# Fitting a nanobody to a carrier domain

The starting design is a 120-residue nanobody that lies against a largely helical face of its target, a carrier domain-containing protein from Paenibacillaceae.

Target sequence: MKMEKIQELKQFIVQVCTEKMNMDAPGEIDETAAVEAAYNLDSISMFELIVNLEEKYGLKVPDADIEKIGKMNVAELCAYLTGQTVGHE

Starting design: QWQLVESGGGLVQAGGSLRLSCTASGFIVSIGVMGWYRQTAGNEREWVALIASNGRTAYADSVKGRFTISRDNAKNTVYLQMNSLKPEDTAVYYCTAYARPGGGRYQTYWGQGTPVTVSS

Folding the sequences together gives this model.
């Protein structure tokens, strides 16, 4: 289940990058790397991805977390989006 | 062929207000996120505010409550209303946009910058 959710997230990121952001996106990434680096995003394109993640997961990312999200790896991001946050409250 | 053109910078006393504007001109197929960054001498650019095409905004802690970002999608223009300005807001302000020109890929574009000086 945790690995299923991580794979779902990775598939969604690739979908957003290719379909909505008109980018090439790697099918395989270094899962220990920050998502921003792993998918070749900058801070502005990372915010584009964040807006799509908010819609997908039905949440709103606080402004204070926006810079942090791009620094998470896929497992950390998955936990954040599904209610298991790093640096909880 | 295309560029981001900023306007509205200048000199203002502390406590004052300025409104920055930035328009994408030239052939643009679509624009995603637009926003503002700023840079002081000897430092990296730092984000100020971002706005997505659907109107979702985000602000750096240092400007929250004082600055308001907005956009007019029909004009491909983003605005930054800066109120209660402080000397610490002194910087060159850069417009940015994640945009796709005709026949191209989405890429991040930057304006040339507009200086803002807040005197004490």
């Amino acid at each position: 289940m945790k690995m299923e959710k991580i794979q779902e997230l990775k598939q969604f990121i690739v979908q957003v990058c290719t379909e909505k952001m008109n980018m090439d996106a790697p099918g395989e990434i270094d899962e220990t790397a920050a998502v921003e680096a792993a998918y070749n995003l900058d801070s502005i394109s990372m915010f584009e991805l964040i807006v799509n993640l908010e819609e997908k997961y039905g949440l709103k990312v606080p402004d204070a977390d926006i810079e942090k999200i791009g620094k998470m790896n896929v497992a950390e991001l998955c936990a954040y989006l599904t209610g298991q946050t790093v640096g909880h409250e | 062929q295309w560029q981001l053109v900023e306007s509205g910078g200048g000199l203002v006393q502390a406590g004052g207000s300025l409104r920055l504007s930035c328009t994408a001109s030239g052939f643009i197929v679509s624009i995603g996120v637009m926003g503002w960054y700023r840079q002081t001498a000897g430092n990296e650019r730092e984000w100020v505010a971002l706005i997505a095409s659907n109107g979702r905004t985000a602000y750096a802690d240092s400007v929250k409550g004082r600055f308001t970002i907005s956009r007019d999608n029909a004009k491909n223009t983003v605005y930054l209303q800066m109120n209660s300005l402080k000397p610490e807001d002194t910087a060159v302000y850069y417009c940015t946009a994640y945009a796709r020109p005709g026949g191209g890929r989405y890429q991040t574009y930057w304006g040339q910058g507009t200086p803002v000086t807040v005197s004490s």

Numbering runs sequentially along each chain, without an antibody scheme. The binder's Val33 (CDR1) and Tyr98 (CDR3) meet target Ile44 and Glu48. CDR2 covers target Phe47 and Val51, while CDR3 reaches target Met21 and Asn22. All structures and binding outcomes here are computed, not measured.

## 1. R100Q+Y106K

Would you expect R100Q+Y106K, both in CDR3, to destabilise the complex? No, the complex is likely stabilised, and this design becomes the running best.

Binder Tyr106 simply rests against target Met21. Lys106 keeps that contact and adds a backbone hydrogen bond there, a hydrogen bond to the target's Lys20 backbone and a salt bridge to its Glu48. Binder Gln100 largely gives up arginine's contact with target Asn22. Lysine's bonds offer a plausible explanation, but the two substitutions cannot be separated.

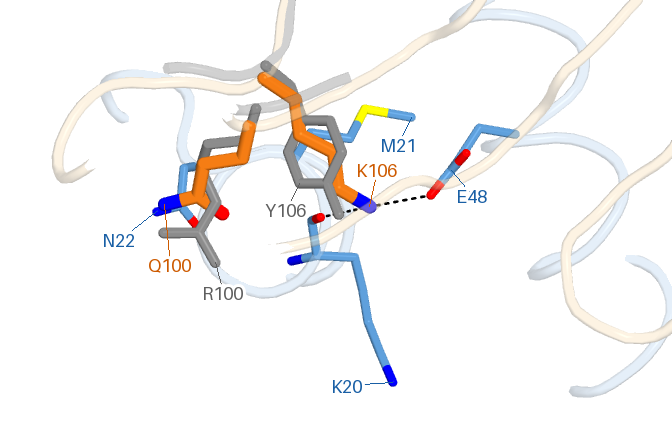
Y106K and R100Q near target Lys20, Met21, Asn22 and Glu48, with old side chains gray, new ones orange and target residues blue. Dashes in these pictures mark polar contacts in a single prediction; the discussion ignores those that don't recur across predictions.

## 2. R56H+Y98S

What does R56H+Y98S do to affinity? It is predicted to lower it sharply.

In CDR2, Arg56 forms salt bridges with target Glu54 and Asp63; the shorter histidine manages a hydrogen bond to Glu54 but neither bridge. Binder Ser98 hydrogen-bonds to target Glu48 but loses tyrosine's broad contact across Met21, Ile44 and Ser45. Either loss could matter.

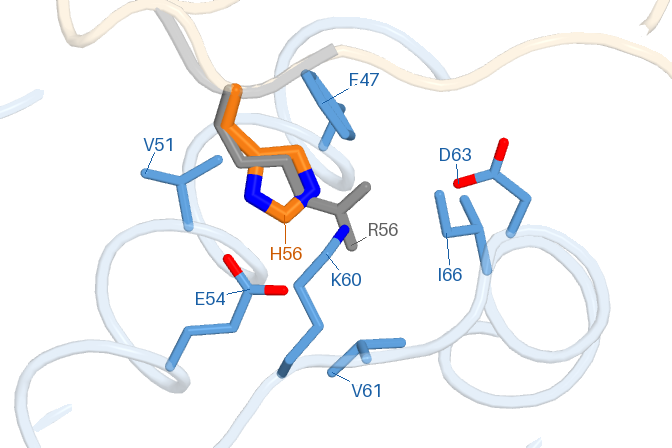
R56H near target Val51, Glu54 and Asp63.

## 3. A58I+K106Y

What is the expected outcome of A58I+K106Y? Probably diminished binding.

Restoring binder Tyr106 removes lysine's hydrogen bonds and salt bridge. In CDR2, the bulkier Ile58 extends beyond target Phe47 to Asp63 and Ile66, while binder Tyr59 loses its backbone hydrogen bond to Asp63.

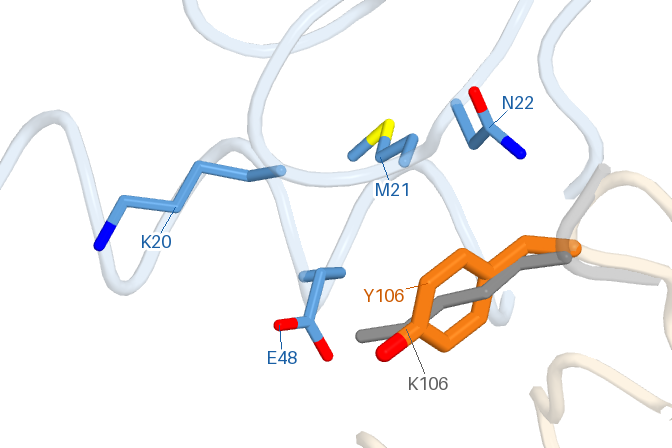
K106Y near target Lys20, Met21 and Glu48.

## 4. R105P

Does R105P, in CDR3, affect binding? It seems to: predicted binding improves, and Pro105 joins Gln100 and Lys106 in the running best.

Arginine lies against target Asn22, whereas proline meets Met23, and binder Gly103 gains a backbone hydrogen bond to Asn22. Proline restricts the backbone, so it may hold the loop in a shape that suits the target.

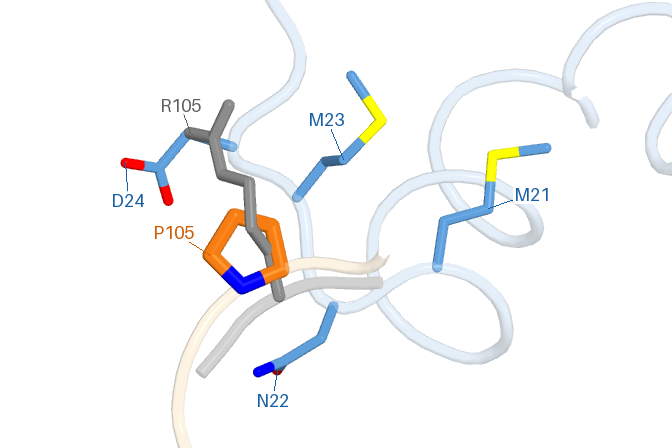
R105P near target Asn22 and Met23.

## 5. R56Y

Does the R56Y design bind less or more avidly than the running best? Less avidly, by prediction.

Besides its two salt bridges, binder Arg56 hydrogen-bonds to the target's Val61 backbone and lies along Phe47, Val51 and Lys60. Tyrosine retains only the Val51 contact, suggesting that a neutral ring cannot replace arginine's charge and flexible reach.

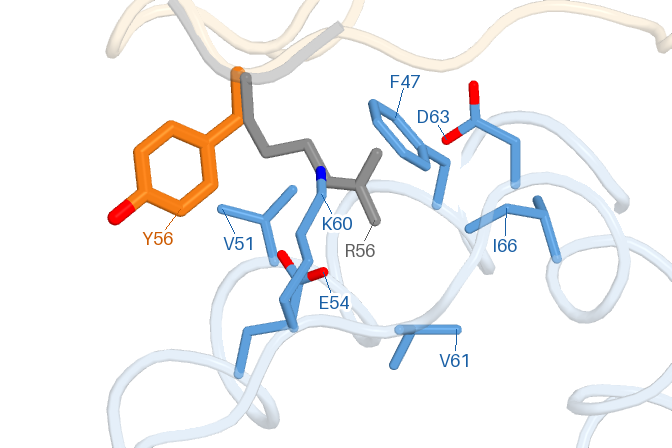
R56Y near target Val51, Glu54, Val61 and Asp63.

## 6. T108K

Is T108K, in CDR3, harmful or helpful to the complex? It is predicted to be very harmful.

Threonine hydrogen-bonds to target Asp42 and touches Ile44. Lysine meets both and forms a salt bridge with Asp42, and the framework gains two hydrogen bonds, but binder Trp110 loses target Ile44. The longer chain may disturb packing, though the contacts hardly explain so large a drop.

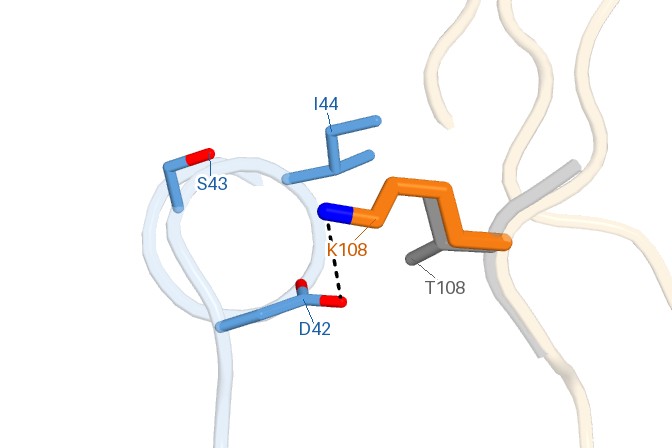
T108K near target Asp42, Ser43 and Ile44.

## 7. P105N

Would you expect P105N to destabilise the complex? Yes, it is likely destabilised.

Asparagine touches target Asn22 as well as Met23, yet binder Gly103 loses its hydrogen bond to Asn22. This supports the idea that proline contributes through loop shape.

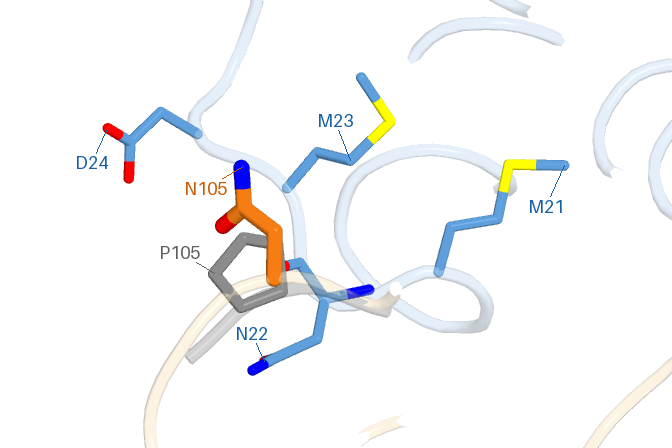
P105N near target Asn22 and Met23.

## 8. V33R+L50V

What does V33R+L50V do to affinity? Computed affinity falls steeply.

Binder Val33 nestles among target Ile44, Phe47 and Glu48, and Leu50 in CDR2 also meets Phe47. The new design cannot be placed reliably, so its contacts are unknown. A long, charged chain at 33 and a shorter one at 50 may spoil this largely hydrophobic fit.

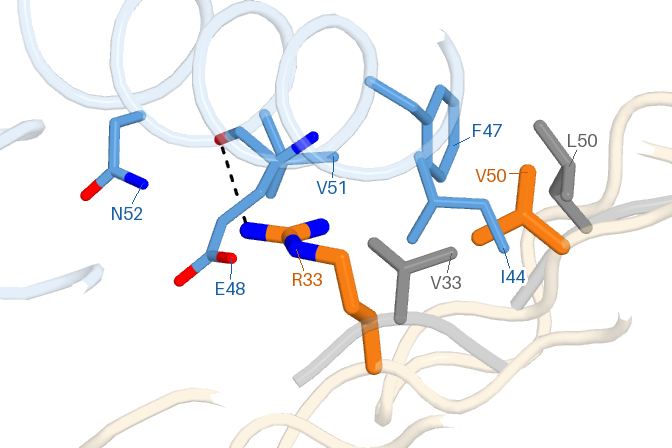
V33R and L50V with target Ile44, Phe47 and Glu48.

## 9. N54I+P105S

What should we expect from N54I+P105S? Probably weaker binding.

In CDR2, Ile54 trades asparagine's hydrogen bond to target Glu55 for contact with Val51. Binder Ser105 still touches target Met23, but the hydrogen bond from binder Gly103 again disappears along with proline.

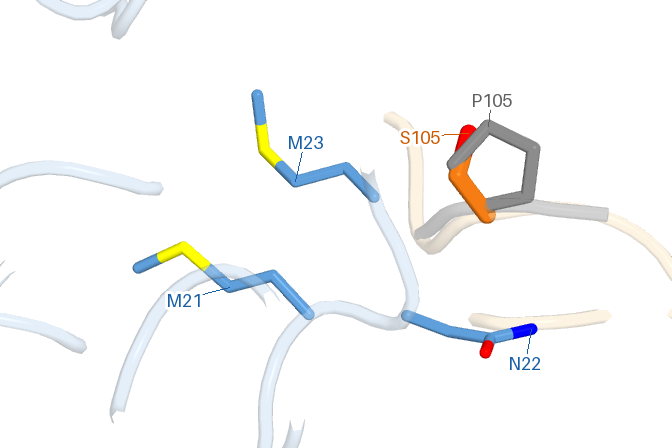
P105S near target Asn22 and Met23.

## 10. Q100R+K106Y

Does Q100R+K106Y affect binding? Apparently so: modelled binding weakens.

Binder Arg100 regains contact with target Asn22. Binder Tyr106 keeps the backbone bond to target Met21 but loses the links to Lys20 and Glu48. The original pair thus remains less favorable even with proline present.

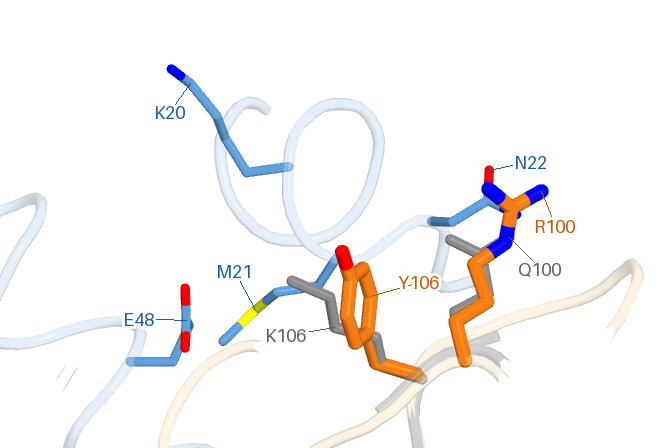
K106Y and Q100R near target Lys20, Asn22 and Glu48.

## 11. A58I+Q100R

Would A58I+Q100R bind less or more avidly than the running best? Far less avidly, according to the prediction.

Both substitutions add contact, isoleucine with target Asp63 and Ile66, arginine with target Asn22. However, binder Tyr59 again loses its backbone bond to Asp63. Crowding is possible, but the size of the drop is unexplained.

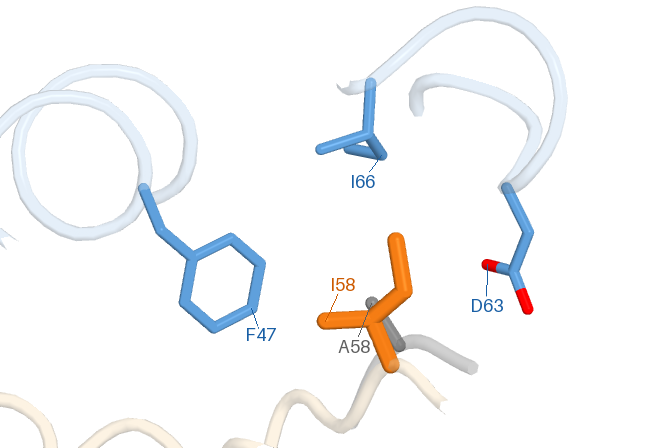
A58I near target Phe47, Asp63 and Ile66.

## 12. R56G

Is R56G harmful or helpful? Likely harmful.

Glycine only grazes target Phe47, giving up arginine's salt bridges and hydrogen bond. Binder Asn54 also loses its bond to target Glu55, so arginine may help position its neighbours.

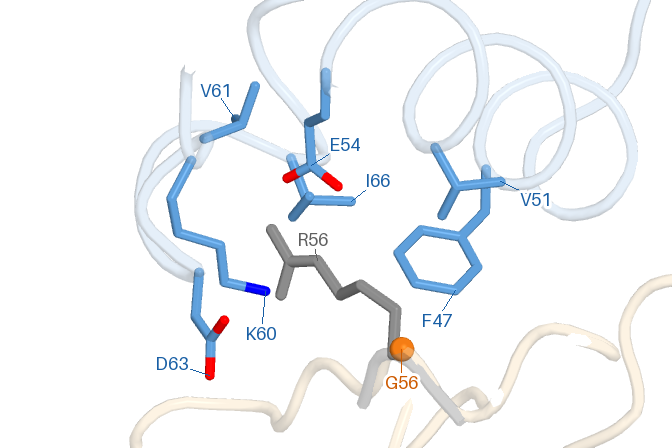
R56G near target Phe47, Glu54 and Asp63.

## 13. T57K+Q100N

Would you expect T57K+Q100N to destabilise the complex? No, stability likely stays about the same, and neither substitution is carried forward.

Before and after, CDR2 position 57 only skims target Phe47 and Asp63, and binder position 100 only brushes target Asn22. There seems little to gain or lose.

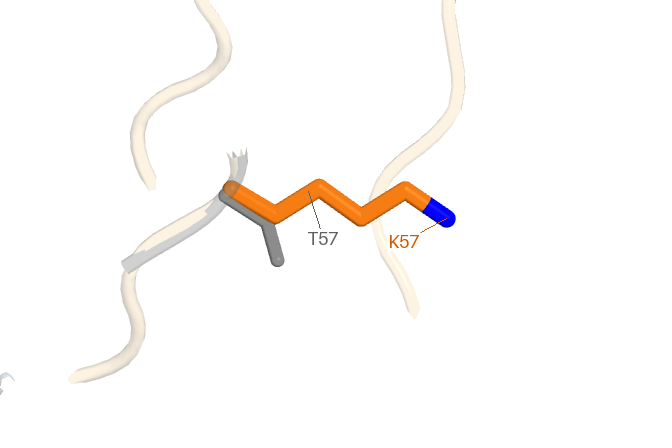
T57K, with no target residue close enough to draw.

## 14. V33E

What does V33E do to affinity? It is expected to lower it.

Glutamate loses valine's contact with target Ile44 and puts a negative charge beside Glu48. Repulsion and poorer packing probably outweigh a new hydrogen bond from binder Tyr37 to target Ser43.

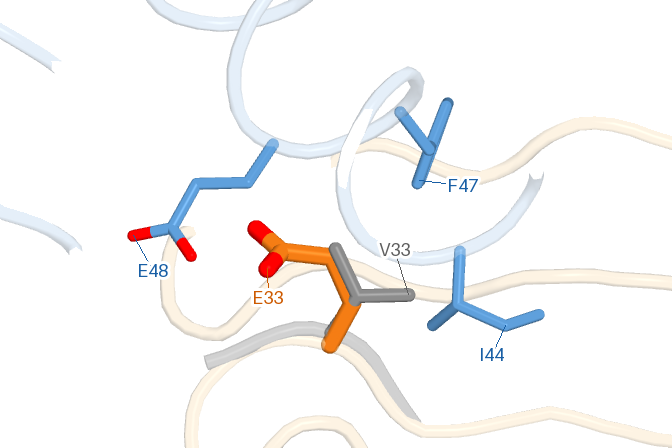
V33E near target Ile44, Phe47 and Glu48.

## 15. L50I+R56E

What is the expected outcome of L50I+R56E? Probably diminished binding.

Isoleucine keeps leucine's contact with target Phe47. Binder Glu56 pairs with target Lys60 but forfeits both of arginine's salt bridges and sits near the like charge of Glu54. Binder Asn54 loses its hydrogen bond too.

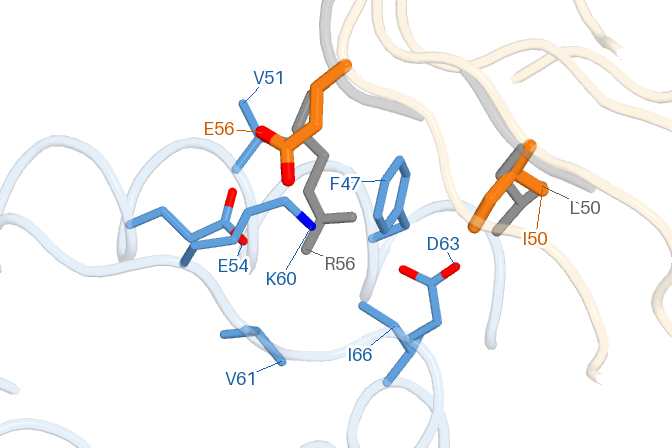
R56E and L50I near target Phe47, Glu54 and Lys60.

## 16. Y98W+G104R

Does Y98W+G104R affect binding? It seems to: predicted binding weakens.

Tryptophan reaches target Met23 but leaves Ile44. Binder positions 103 and 104 lose their backbone bonds to target Asn22, binder Lys106 loses its backbone bond to target Met21, and binder Pro105 parts from Met23. Either larger residue could be displacing CDR3.

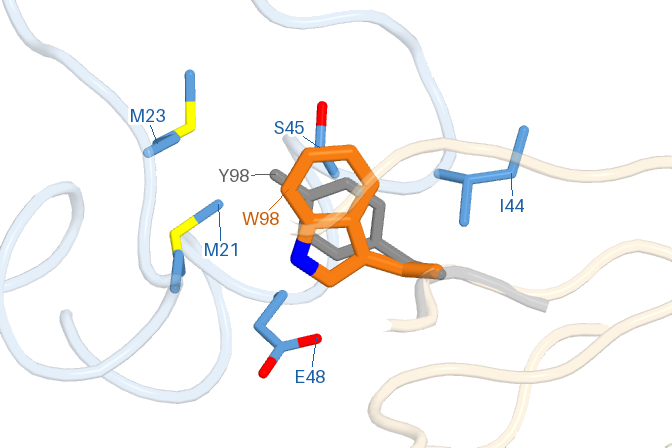
Y98W near target Met21, Met23 and Ile44.

## 17. A58I+Y98G

Does A58I+Y98G bind less or more avidly than the running best? Much less avidly, as modelled.

Glycine reduces tyrosine's broad contact to a faint touch on target Ile44, while isoleucine adds target Ile66. The nanobody shifts, and its Asn54, Tyr59 and Lys64 lose their polar links to target Glu55 and Asp63.

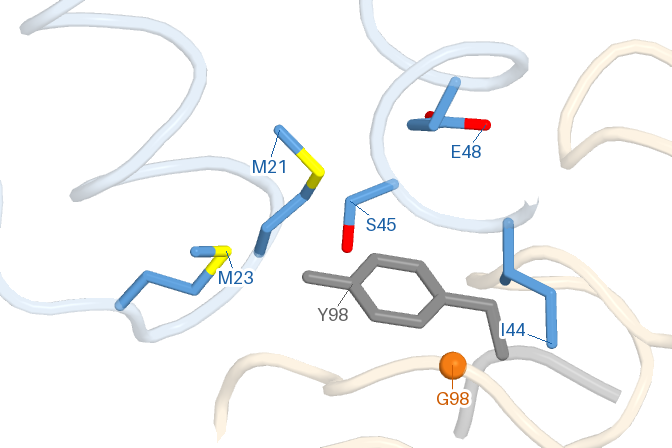
Y98G near target Met21, Ile44 and Glu48.

## 18. N54S+A58I

Is N54S+A58I harmful or helpful? The prediction is that it is harmful.

The shorter serine loses asparagine's hydrogen bond to target Glu55. Isoleucine again reaches target Asp63 and Ile66, and binder Trp47 gains a hydrogen bond to target Glu67. Binder Tyr59 keeps its bond this time, so that loss cannot explain every design containing Ile58.

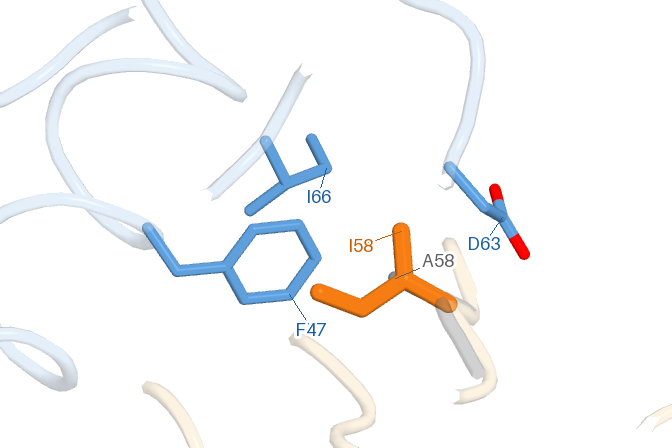
A58I near target Phe47, Asp63 and Ile66.

## What the target wants

The best design overall is R100Q+R105P+Y106K, with a confidently modelled interface and far better predicted binding than the start.

Final sequence: QWQLVESGGGLVQAGGSLRLSCTASGFIVSIGVMGWYRQTAGNEREWVALIASNGRTAYADSVKGRFTISRDNAKNTVYLQMNSLKPEDTAVYYCTAYAQPGGGPKQTYWGQGTPVTVSS

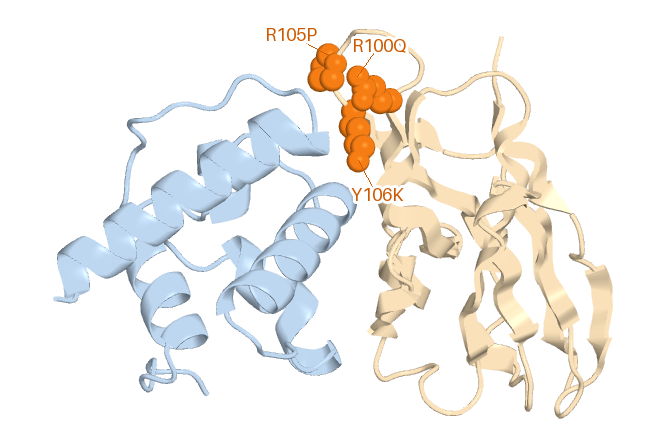
The final complex, with the target pale blue, the binder pale orange and the R100Q, R105P and Y106K side chains as orange spheres.

The predictions favor hydrophobic cover for target Ile44 and Phe47, supplied by binder Val33, Tyr37, Leu50, Tyr98 and Trp110, with small, polar Thr108 beside target Asp42. Around this core, they favor partners for the target's acids: binder Arg56 for Glu54 and Asp63 and, on evidence from paired substitutions, binder Lys106 for Glu48 and Asn54 for Glu55. In CDR3 they favor Pro105, with Gly103 and Gly104 offering their backbones to target Asn22.

They disfavor replacing binder Arg56 or Pro105, or placing glutamate at 33 or lysine at 108. Every design with Ile58 or without Tyr98 also fares worse, although each carries a second substitution. Extra contact, even a salt bridge, often fails to improve predicted binding when existing interactions are lost with it.